# Substitutions in a nanobody directed at trigger factor

The target is trigger factor, a ribosome-associated chaperone, from the Microgenomates group; the sequence may represent a single domain.

Target sequence: MIKSSPQLSSLNKLPNGTIELSLTVRWSDIQKGYEKEVTEAIANAELPGFRKGKAPRNLVEAKLDKSHLYSHAVQHLLPEAYAAAVKTHNLKPVLYPQIKILKGQENQDWEFQAITCEAPSVILPEKLSSDLNTLRQKSQVKIPDLLVEEEANHRLASLAENITKLGLTSKQYLASKKLTPESLKAQISQNSRTDLETEFTLLHLQSVQKLPDRKSTLDFLQKLV

Starting nanobody (VHH, 124 residues): QVQLVETGGGLVQPGGSLRLSCTASGFAFGFYNMNWVRQAPGKGLEWLSLISWDGGTTSYADSVKGRFTISRDNAKNTLYLQMNSLQPDDTAVYFCARSRYATPRPDLRGLDHWGQGTQVTVSS

Co-folded model of the target and the binder:
Amino acid sequence: MIKSSPQLSSLNKLPNGTIELSLTVRWSDIQKGYEKEVTEAIANAELPGFRKGKAPRNLVEAKLDKSHLYSHAVQHLLPEAYAAAVKTHNLKPVLYPQIKILKGQENQDWEFQAITCEAPSVILPEKLSSDLNTLRQKSQVKIPDLLVEEEANHRLASLAENITKLGLTSKQYLASKKLTPESLKAQISQNSRTDLETEFTLLHLQSVQKLPDRKSTLDFLQKLV
Amino acid sequence: QVQLVETGGGLVQPGGSLRLSCTASGFAFGFYNMNWVRQAPGKGLEWLSLISWDGGTTSYADSVKGRFTISRDNAKNTLYLQMNSLQPDDTAVYFCARSRYATPRPDLRGLDHWGQGTQVTVSS
């Protein structure tokens, strides 16, 4: 069967490991979703002078927020468009996408940018070390910046929660540690990068050694001389 | 605000069946891998099953393989677990949980948001 669809997505890979997908959602599909929303609104409408579900379309539609209904229709279409793009470009995303609207005008196809990344490639050294820091340092692993940012943001959120539980302000915490907001973020980002390097290196080792889990992978390393 | 709400638990006799549902809100459900986890009385958490965001990949713990089926309906923002051939040792609180990463990973460390759980009791 000949495919009749034009390309609805394009891929751009950045040097820092970020993947940008441009996604097109066709106006015809958005309009179909809108018609479903209007049909449901008519069925549920209770306007003066009409029984429930019997008001004329034009009166019901005039009371609706059309922009909201178009946006709601798109919310159901966008995950399918993203899944199709991931398949088309043979991607294995490790993060769920950050979505930005690029174009969203009535009577036009809508365009979005989906931002994600893939798992880093790992190259193990010829001689494996039983010491995790040494193994990490001698392995070639490049963690995408977006993955470091996600881990760092998670750690920052956890820290903020713990500071609040201690009854401190962020300013008091930073003063007690002699840190600025910038130096704290830099420290957490570097620690996040180091930890991610270790975990992806272990995951790769587990895969190439065909070991069932992380514990058996650590046990394997401990038996090396 | 991410919210996961499990329903469908209850009391069932051995050999019976239950279908659990998990309704998601506060995030774009169709982009996330989703999981079921349980905790039996006095025991730790046990990962049971994962389904990928597009529904194309599923995986199961050996303890439930062949008896439980994970599924999802992205249009309804709902995750399901069909549980068949239930036995007393399936008695537990069942949680749905969202994967932190898009890579399918049957690993409790990779779960960032959890529901409150629903009780399943298998008793004669």
């Amino acid at each position: 069967m000949i495919k009749s669809s034009p390309q609805l997505s394009s891929l751009n890979k950045l040097p820092n490991g970020t993947i940008e997908l441009s996604l097109t959602v066709r106006w015809s599909d958005i309009q179909k979703g809108y018609e479903k929303e209007v049909t449901e609104a008519i069925a549920n409408a209770e306007l003066p002078g009409f029984r429930k579900g019997k008001a004329p379309r034009n009166l019901v539609e005039a009371k609706l927020d059309k922009s909201h209904l178009y946006s709601h229709a798109v919310q159901h279409l966008l995950p399918e468009a993203y899944a199709a793009a991931v398949k088309t470009h043979n991607l294995k995303p490790v993060l769920y996408p950050q979505i930005k609207i690029l174009k969203g005008q009535e009577n036009q196809d809508w365009e979005f940018q989906a931002i994600t990344c893939e798992a880093p490639s790992v190259i193990l050294p010829e001689k494996l070390s039983s010491d995790l820091n040494t193994l990490r340092q001698k392995s070639q692993v490049k963690i995408p910046d977006l993955l470091v940012e996600e881990e760092a943001n998670h750690r920052l959120a956890s820290l903020a929660e713990n500071i609040t539980k201690l009854g401190l302000t962020s300013k008091q915490y930073l003063a007690s540690k002699k840190l600025t907001p910038e130096s704290l973020k830099a420290q957490i980002s570097q620690n996040s990068r180091t930890d991610l390097e270790t975990e992806f290196t272990l995951l790769h080792l587990q895969s190439v050694q065909k070991l069932p889990d992380r514990k058996s992978t650590l046990d394997f390393l401990q038996k090396l001389v | 605000q991410v919210q996961l709400v499990e329903t469908g638990g209850g009391l069932v006799q051995p050999g019976g069946s239950l279908r659990l549902s998990c309704t998601a809100s506060g995030f774009a459900f169709g982009f996330y891998n989703m999981n079921w986890v349980r905790q039996a009385p006095g025991k730790g958490l046990e990962w049971l099953s994962l389904i990928s965001w597009d529904g194309g990949t599923t995986s199961y713990a050996d303890s439930v393989k062949g008896r439980f089926t994970i599924s999802r309906d992205n249009a309804k923002n709902t995750l399901y677990l069909q549980m068949n051939s239930l036995q007393p040792d399936d008695t537990a609180v069942y949680f749905c949980a969202r994967s932190r990463y898009a890579t399918p990973r049957p690993d409790l460390r990779g779960l960032d948001h959890w529901g409150q759980g629903t009780q399943v009791t298998v008793s004669s």

The target site comprises a loop, P93 to P97, and nearby surfaces that include the helical residues Y82, V86, E151, E199 and L203. Numbering is sequential along each chain, not an antibody scheme. All structures and binding outcomes here are computed, and none has been measured. Each mutant is compared with its parent, the best design so far.

## D54I

Binder D54 lies in CDR2. Its contacts are unknown, because the starting design cannot be placed reliably on the target. According to the structural model, D54I greatly increases binding, and it is carried forward. I54 rests against target A83, V86 and K87, a largely nonpolar helical patch that probably suits a hydrocarbon better than a carboxylate.

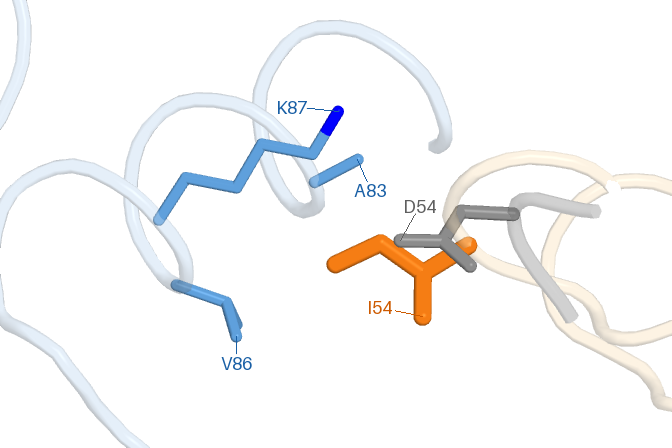
D54I beside target A83, V86 and K87, with the old side chain gray, the new one orange and target residues blue. The close-ups each come from a single predicted structure, whose polar contacts are dashed; only those that persist from model to model count as bonds in the text.

## Y32F/A102K

Binder Y32 in CDR1 touches target Y96. A102 in CDR3 lies against target V94, L95 and Y96, with a backbone-to-backbone hydrogen bond to V94. Against the parent, predicted binding is far weaker. No reliable pose remains, and this mutant alone cannot tell us which substitution is responsible.

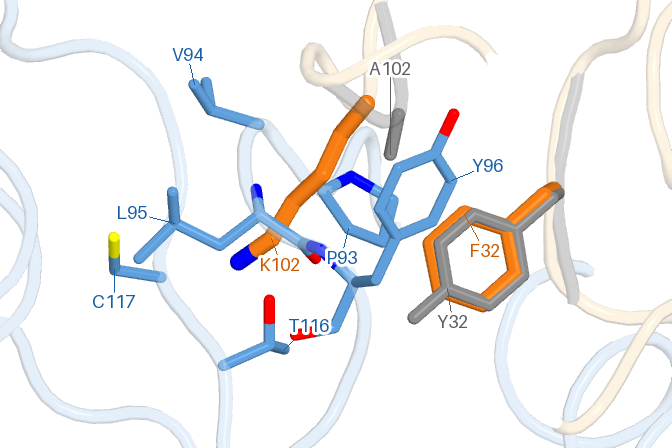
Y32F/A102K laid onto the parent's pose, near target P93 to Y96.

## Y32V/A102V

The same two binder residues, both contacting the target loop, become valine. Modelled binding comes out weaker than the parent's. Both valines keep the local contacts. CDR3 gains contacts with target L147, E151 and E199, while CDR2 loses those with V86 and K87, suggesting an unfavorable shift of the binder.

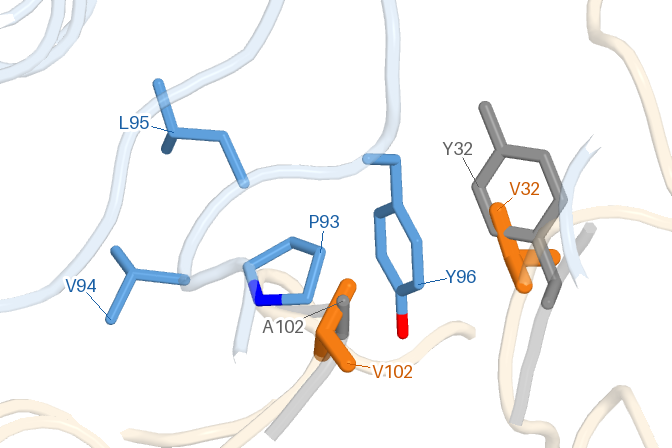
Y32V/A102V beside target P93 to Y96.

## Y32F

Binder Y32, next to target Y96, loses only its hydroxyl. The predicted interaction is about preserved, and the parent stays. F32 still touches Y96, so the hydroxyl seems dispensable. This points to A102K as the likely problem in Y32F/A102K, perhaps because it brings a long, charged side chain to a nonpolar loop.

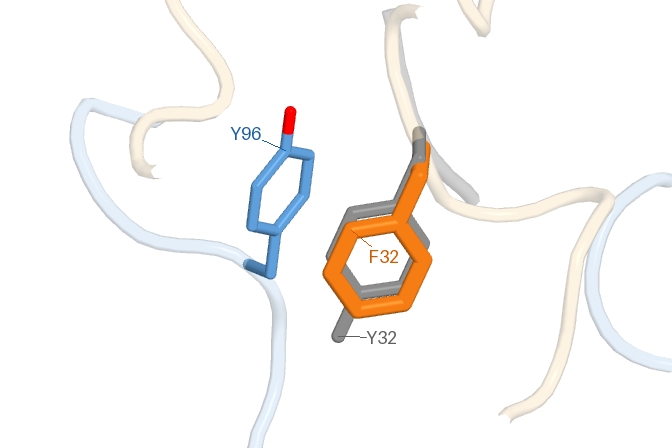
Y32F beside target Y96.

## I54W

Binder I54, which contacts target A83, V86 and K87, becomes tryptophan. According to the model, binding decreases sharply. The binder has no dependable pose, so hydrophobicity alone seems insufficient: the indole may be too large for this patch.

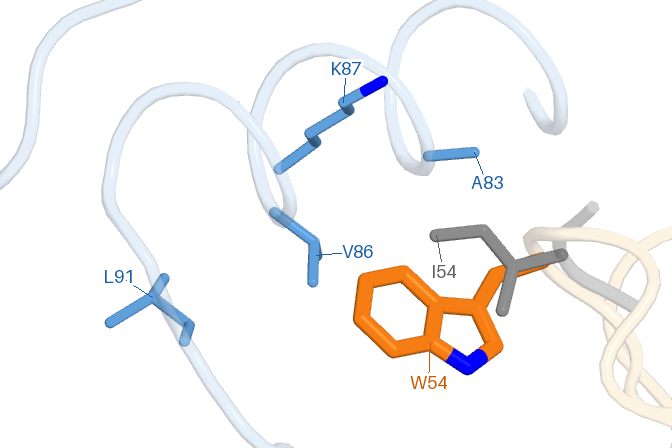
I54W with target A83, V86, K87 and L91.

## G30I/Y101I

Binder G30 in CDR1 grazes target P79, while Y101 in CDR3 touches target L95 and hydrogen-bonds through its backbone to Y96. Relative to the parent, computed binding is far weaker. The pose becomes uncertain. Losing either glycine's flexibility or the aromatic ring could be responsible.

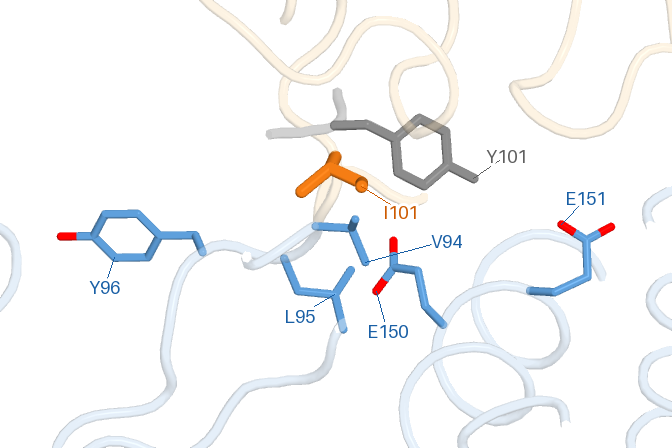
Y101I with target V94, L95, Y96, E150 and E151.

## R109Y/G110Y

Neither R109 nor G110, in the binder's CDR3, touches the target consistently. With two tyrosines, predicted binding comes out stronger, and this mutant becomes the parent. Y109 hydrogen-bonds to target E199 and lies against E199 and R214, while Y110 meets L203. Binder R105 also reaches L203, and T103 and D107 gain hydrogen bonds to the target backbone at P93 and R214, respectively. The rings probably extend the interface, though neither can be credited alone.

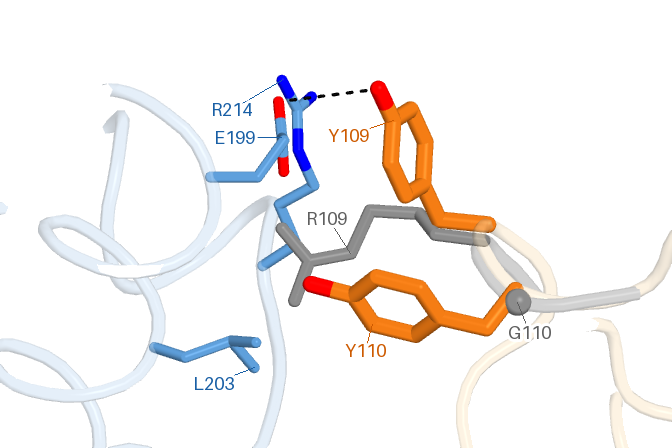
R109Y/G110Y near target E199, L203 and R214, with the earlier binder laid onto the new pose.

## W53G

Binder W53 in CDR2 leans on target Y82, A83 and V86; glycine removes its side chain. In this mutant the modelled interaction is strengthened, and W53G is kept. G53 makes no lasting contact, but neighboring I54 trades target K87 for Y82. Removing the bulky ring may let I54 settle better against the helix.

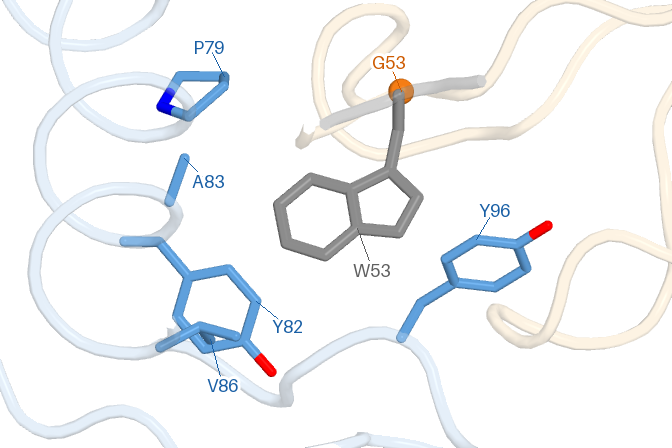
W53G with target P79, Y82, A83, V86 and Y96.

## A102V

Binder A102, against target V94 to Y96, now becomes valine on its own. The model predicts a large decrease in binding. V102 keeps the local contacts, but binder I54 loses target V86, Y101 loses V94, and S99 loses its backbone hydrogen bond to Y96. The branched side chain probably displaces other parts of the interface.

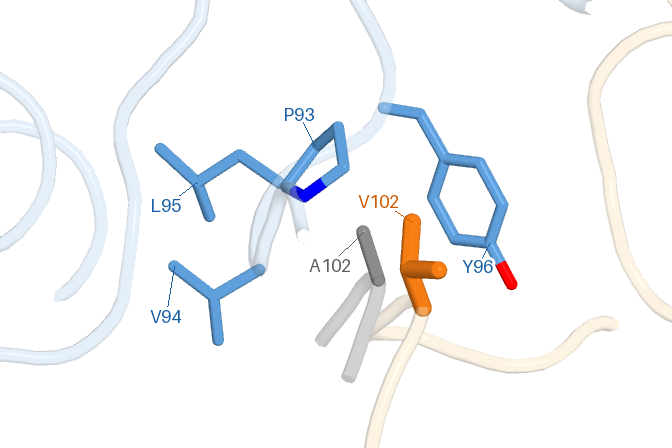
A102V beside target P93 to Y96.

## T103G/Y109S

In the binder's CDR3, T103 only brushes target P93 and V94, while Y109 lies against E199 and R214. Compared with the parent, the mutant is predicted to bind far more weakly. G103 remains a marginal contact and S109 has no stable partner. Binder Y101, R105 and D107 also lose contacts. Removal of the ring is a plausible cause, but added flexibility at 103 may contribute.

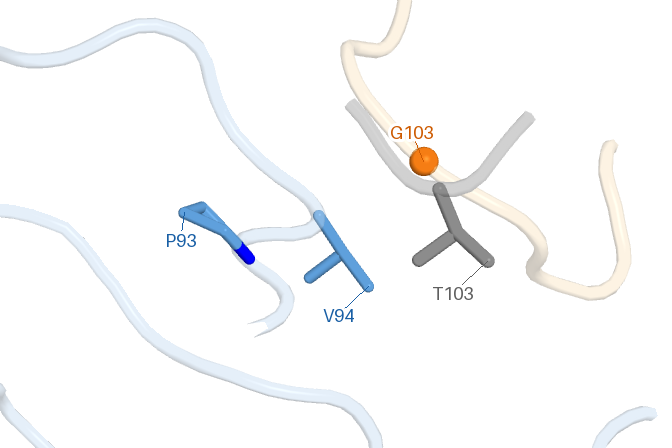
T103G beside target P93 and V94.

## R105L

Binder R105 in CDR3 touches target L203. With leucine here, computed binding comes out stronger, and R105L joins the parent. L105 has the same partner, so the gain probably comes from meeting a nonpolar side chain without bringing a charge along.

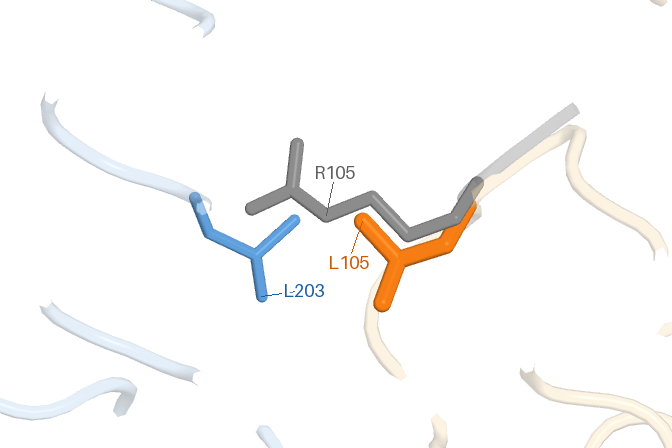
R105L beside target L203.

## Y32V

Binder Y32, against target Y96, becomes valine on its own. The modelled interaction is essentially preserved, and the parent is retained. V32 still reaches Y96, suggesting that this contact needs no aromatic ring.

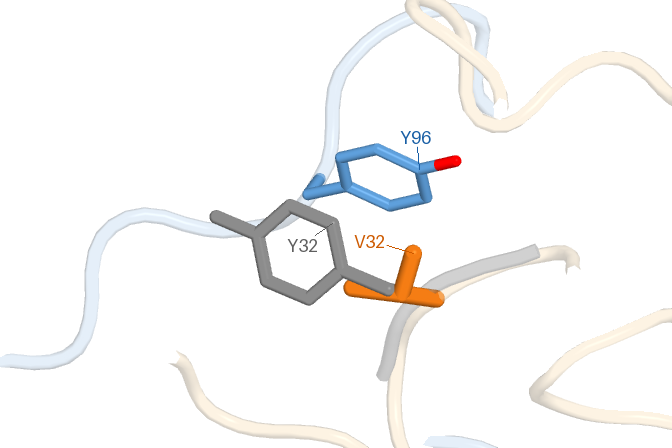
Y32V beside target Y96.

## R100E

Binder R100 in CDR3 forms a salt bridge with target E151, and glutamate reverses its charge. According to the model, binding falls steeply. No trustworthy pose is found, probably because attraction gives way to repulsion from target E151 and neighboring E150.

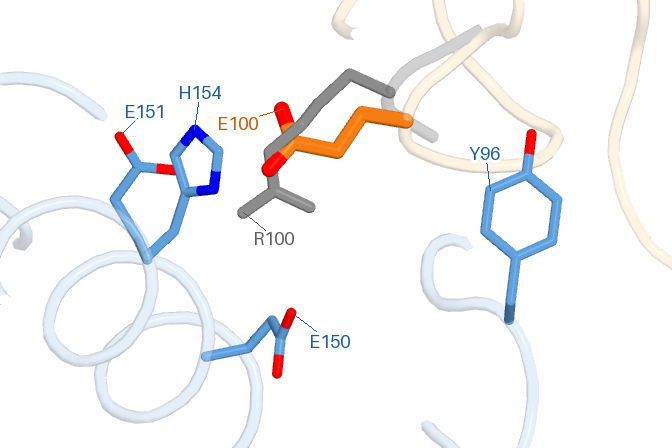
R100E laid onto the parent's pose, near target Y96, E150, E151 and H154.

## A102Y

Binder A102, on target V94 to Y96, becomes tyrosine. Against the parent, predicted binding is weaker. Y102 keeps the backbone bond and adds target Y82, P93 and P97, and binder Y101 gains contacts too. However, binder L105 leaves L203, and D107 and Y109 lose their hydrogen bonds. Accommodating the ring apparently costs more elsewhere than it gains locally. Valine fares worse still, so size alone is not the explanation.

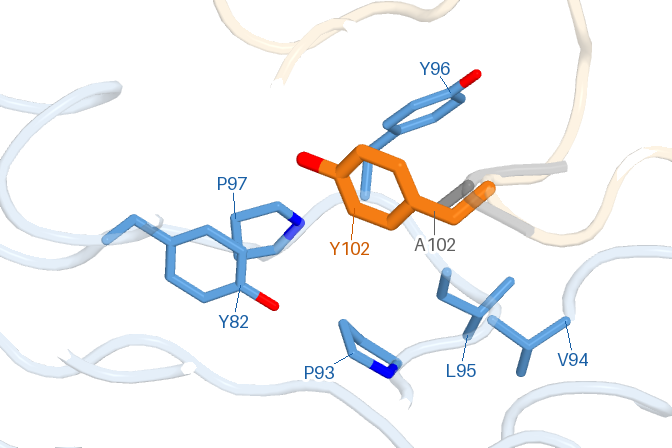
A102Y with target Y82 and P93 to P97.

## Y110V

Binder Y110 rests on target L203. With valine, modelled binding comes out far weaker than the parent's. V110 makes no persistent contact, and binder Y109 loses its hydrogen bond to E199. Valine is probably too short to reach L203 and steady this part of CDR3.

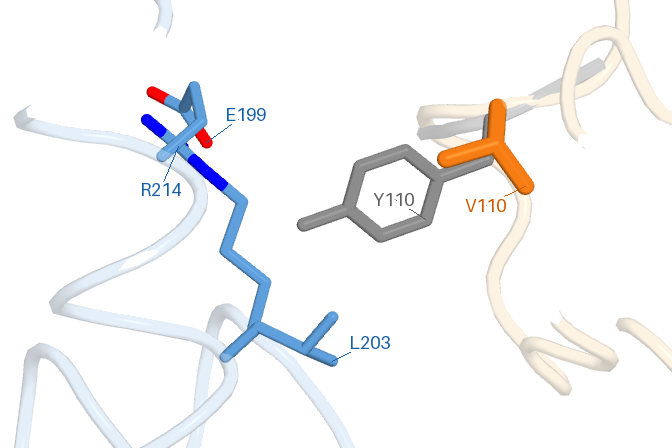
Y110V with target E199, L203 and R214.

## Y101L

In the current parent, Y101 touches target V94 and bonds through its backbone to Y96. In the leucine mutant, the predicted interaction is greatly weakened. The backbone bond survives, but the V94 contact goes, as do the hydrogen bonds of binder D107 and Y109 and the latter's packing against R214. The tyrosine may help position the rest of CDR3.

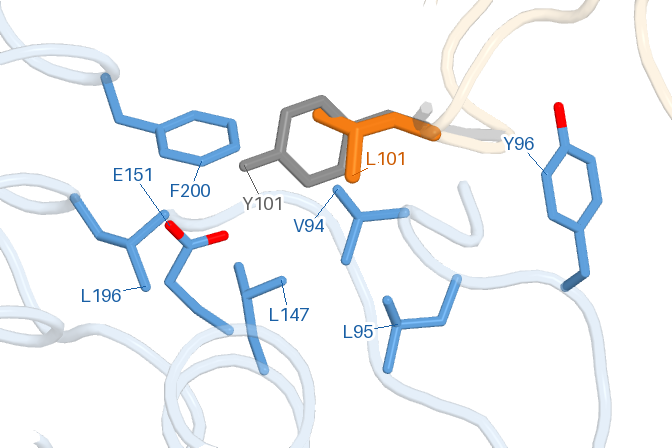
Y101L with target V94 to Y96, L147, E151, L196 and F200.

## Y110D

Binder Y110, against target L203, becomes aspartate. The model predicts a large loss of binding. D110 finds no steady partner, and despite new contacts elsewhere, binder Y101, L105 and D107 lose target V94, L203 and R214, respectively. Like valine, aspartate probably lacks the reach, and its charge is ill suited to leucine.

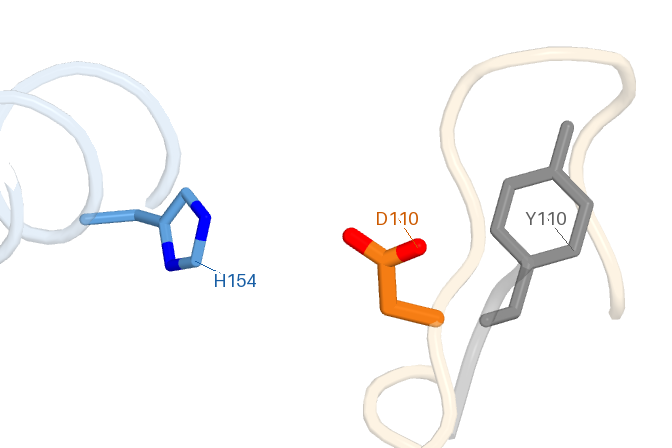
Y110D with target H154, with the earlier binder laid onto the new pose.

## What this target wants from a binder

The best design carries W53G/D54I/R105L/R109Y/G110Y. It is predicted to bind far better than the start, with a confidently modelled interface.

Final sequence: QVQLVETGGGLVQPGGSLRLSCTASGFAFGFYNMNWVRQAPGKGLEWLSLISGIGGTTSYADSVKGRFTISRDNAKNTLYLQMNSLQPDDTAVYFCARSRYATPLPDLYYLDHWGQGTQVTVSS

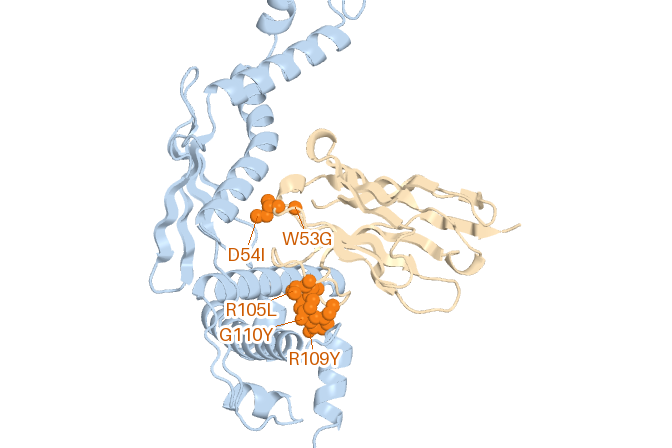
The final complex, with the target pale blue, the binder pale orange and side chains that differ from the start as orange spheres.

At the target's central loop, the predictions favor alanine at binder position 102, backbone-bonded to V94, and tyrosine at 101. Beside them, a positive R100 pairs with target E151. Binder F31 and the backbones of N33 and S99 also engage the loop, though these positions are untested. Position 32 accepts tyrosine, phenylalanine or valine.

On the target helix bearing Y82 and V86, the predictions favor a medium-sized aliphatic residue at binder position 54, with glycine rather than tryptophan at 53. Around target E199, L203 and R214, they favor leucine at binder position 105 and tyrosines at 109 and 110, alongside the hydrogen bond from D107.

They argue against aspartate or tryptophan at binder position 54, a negative charge at 100, an aliphatic replacement at 101, enlargement of A102, and short side chains at 110.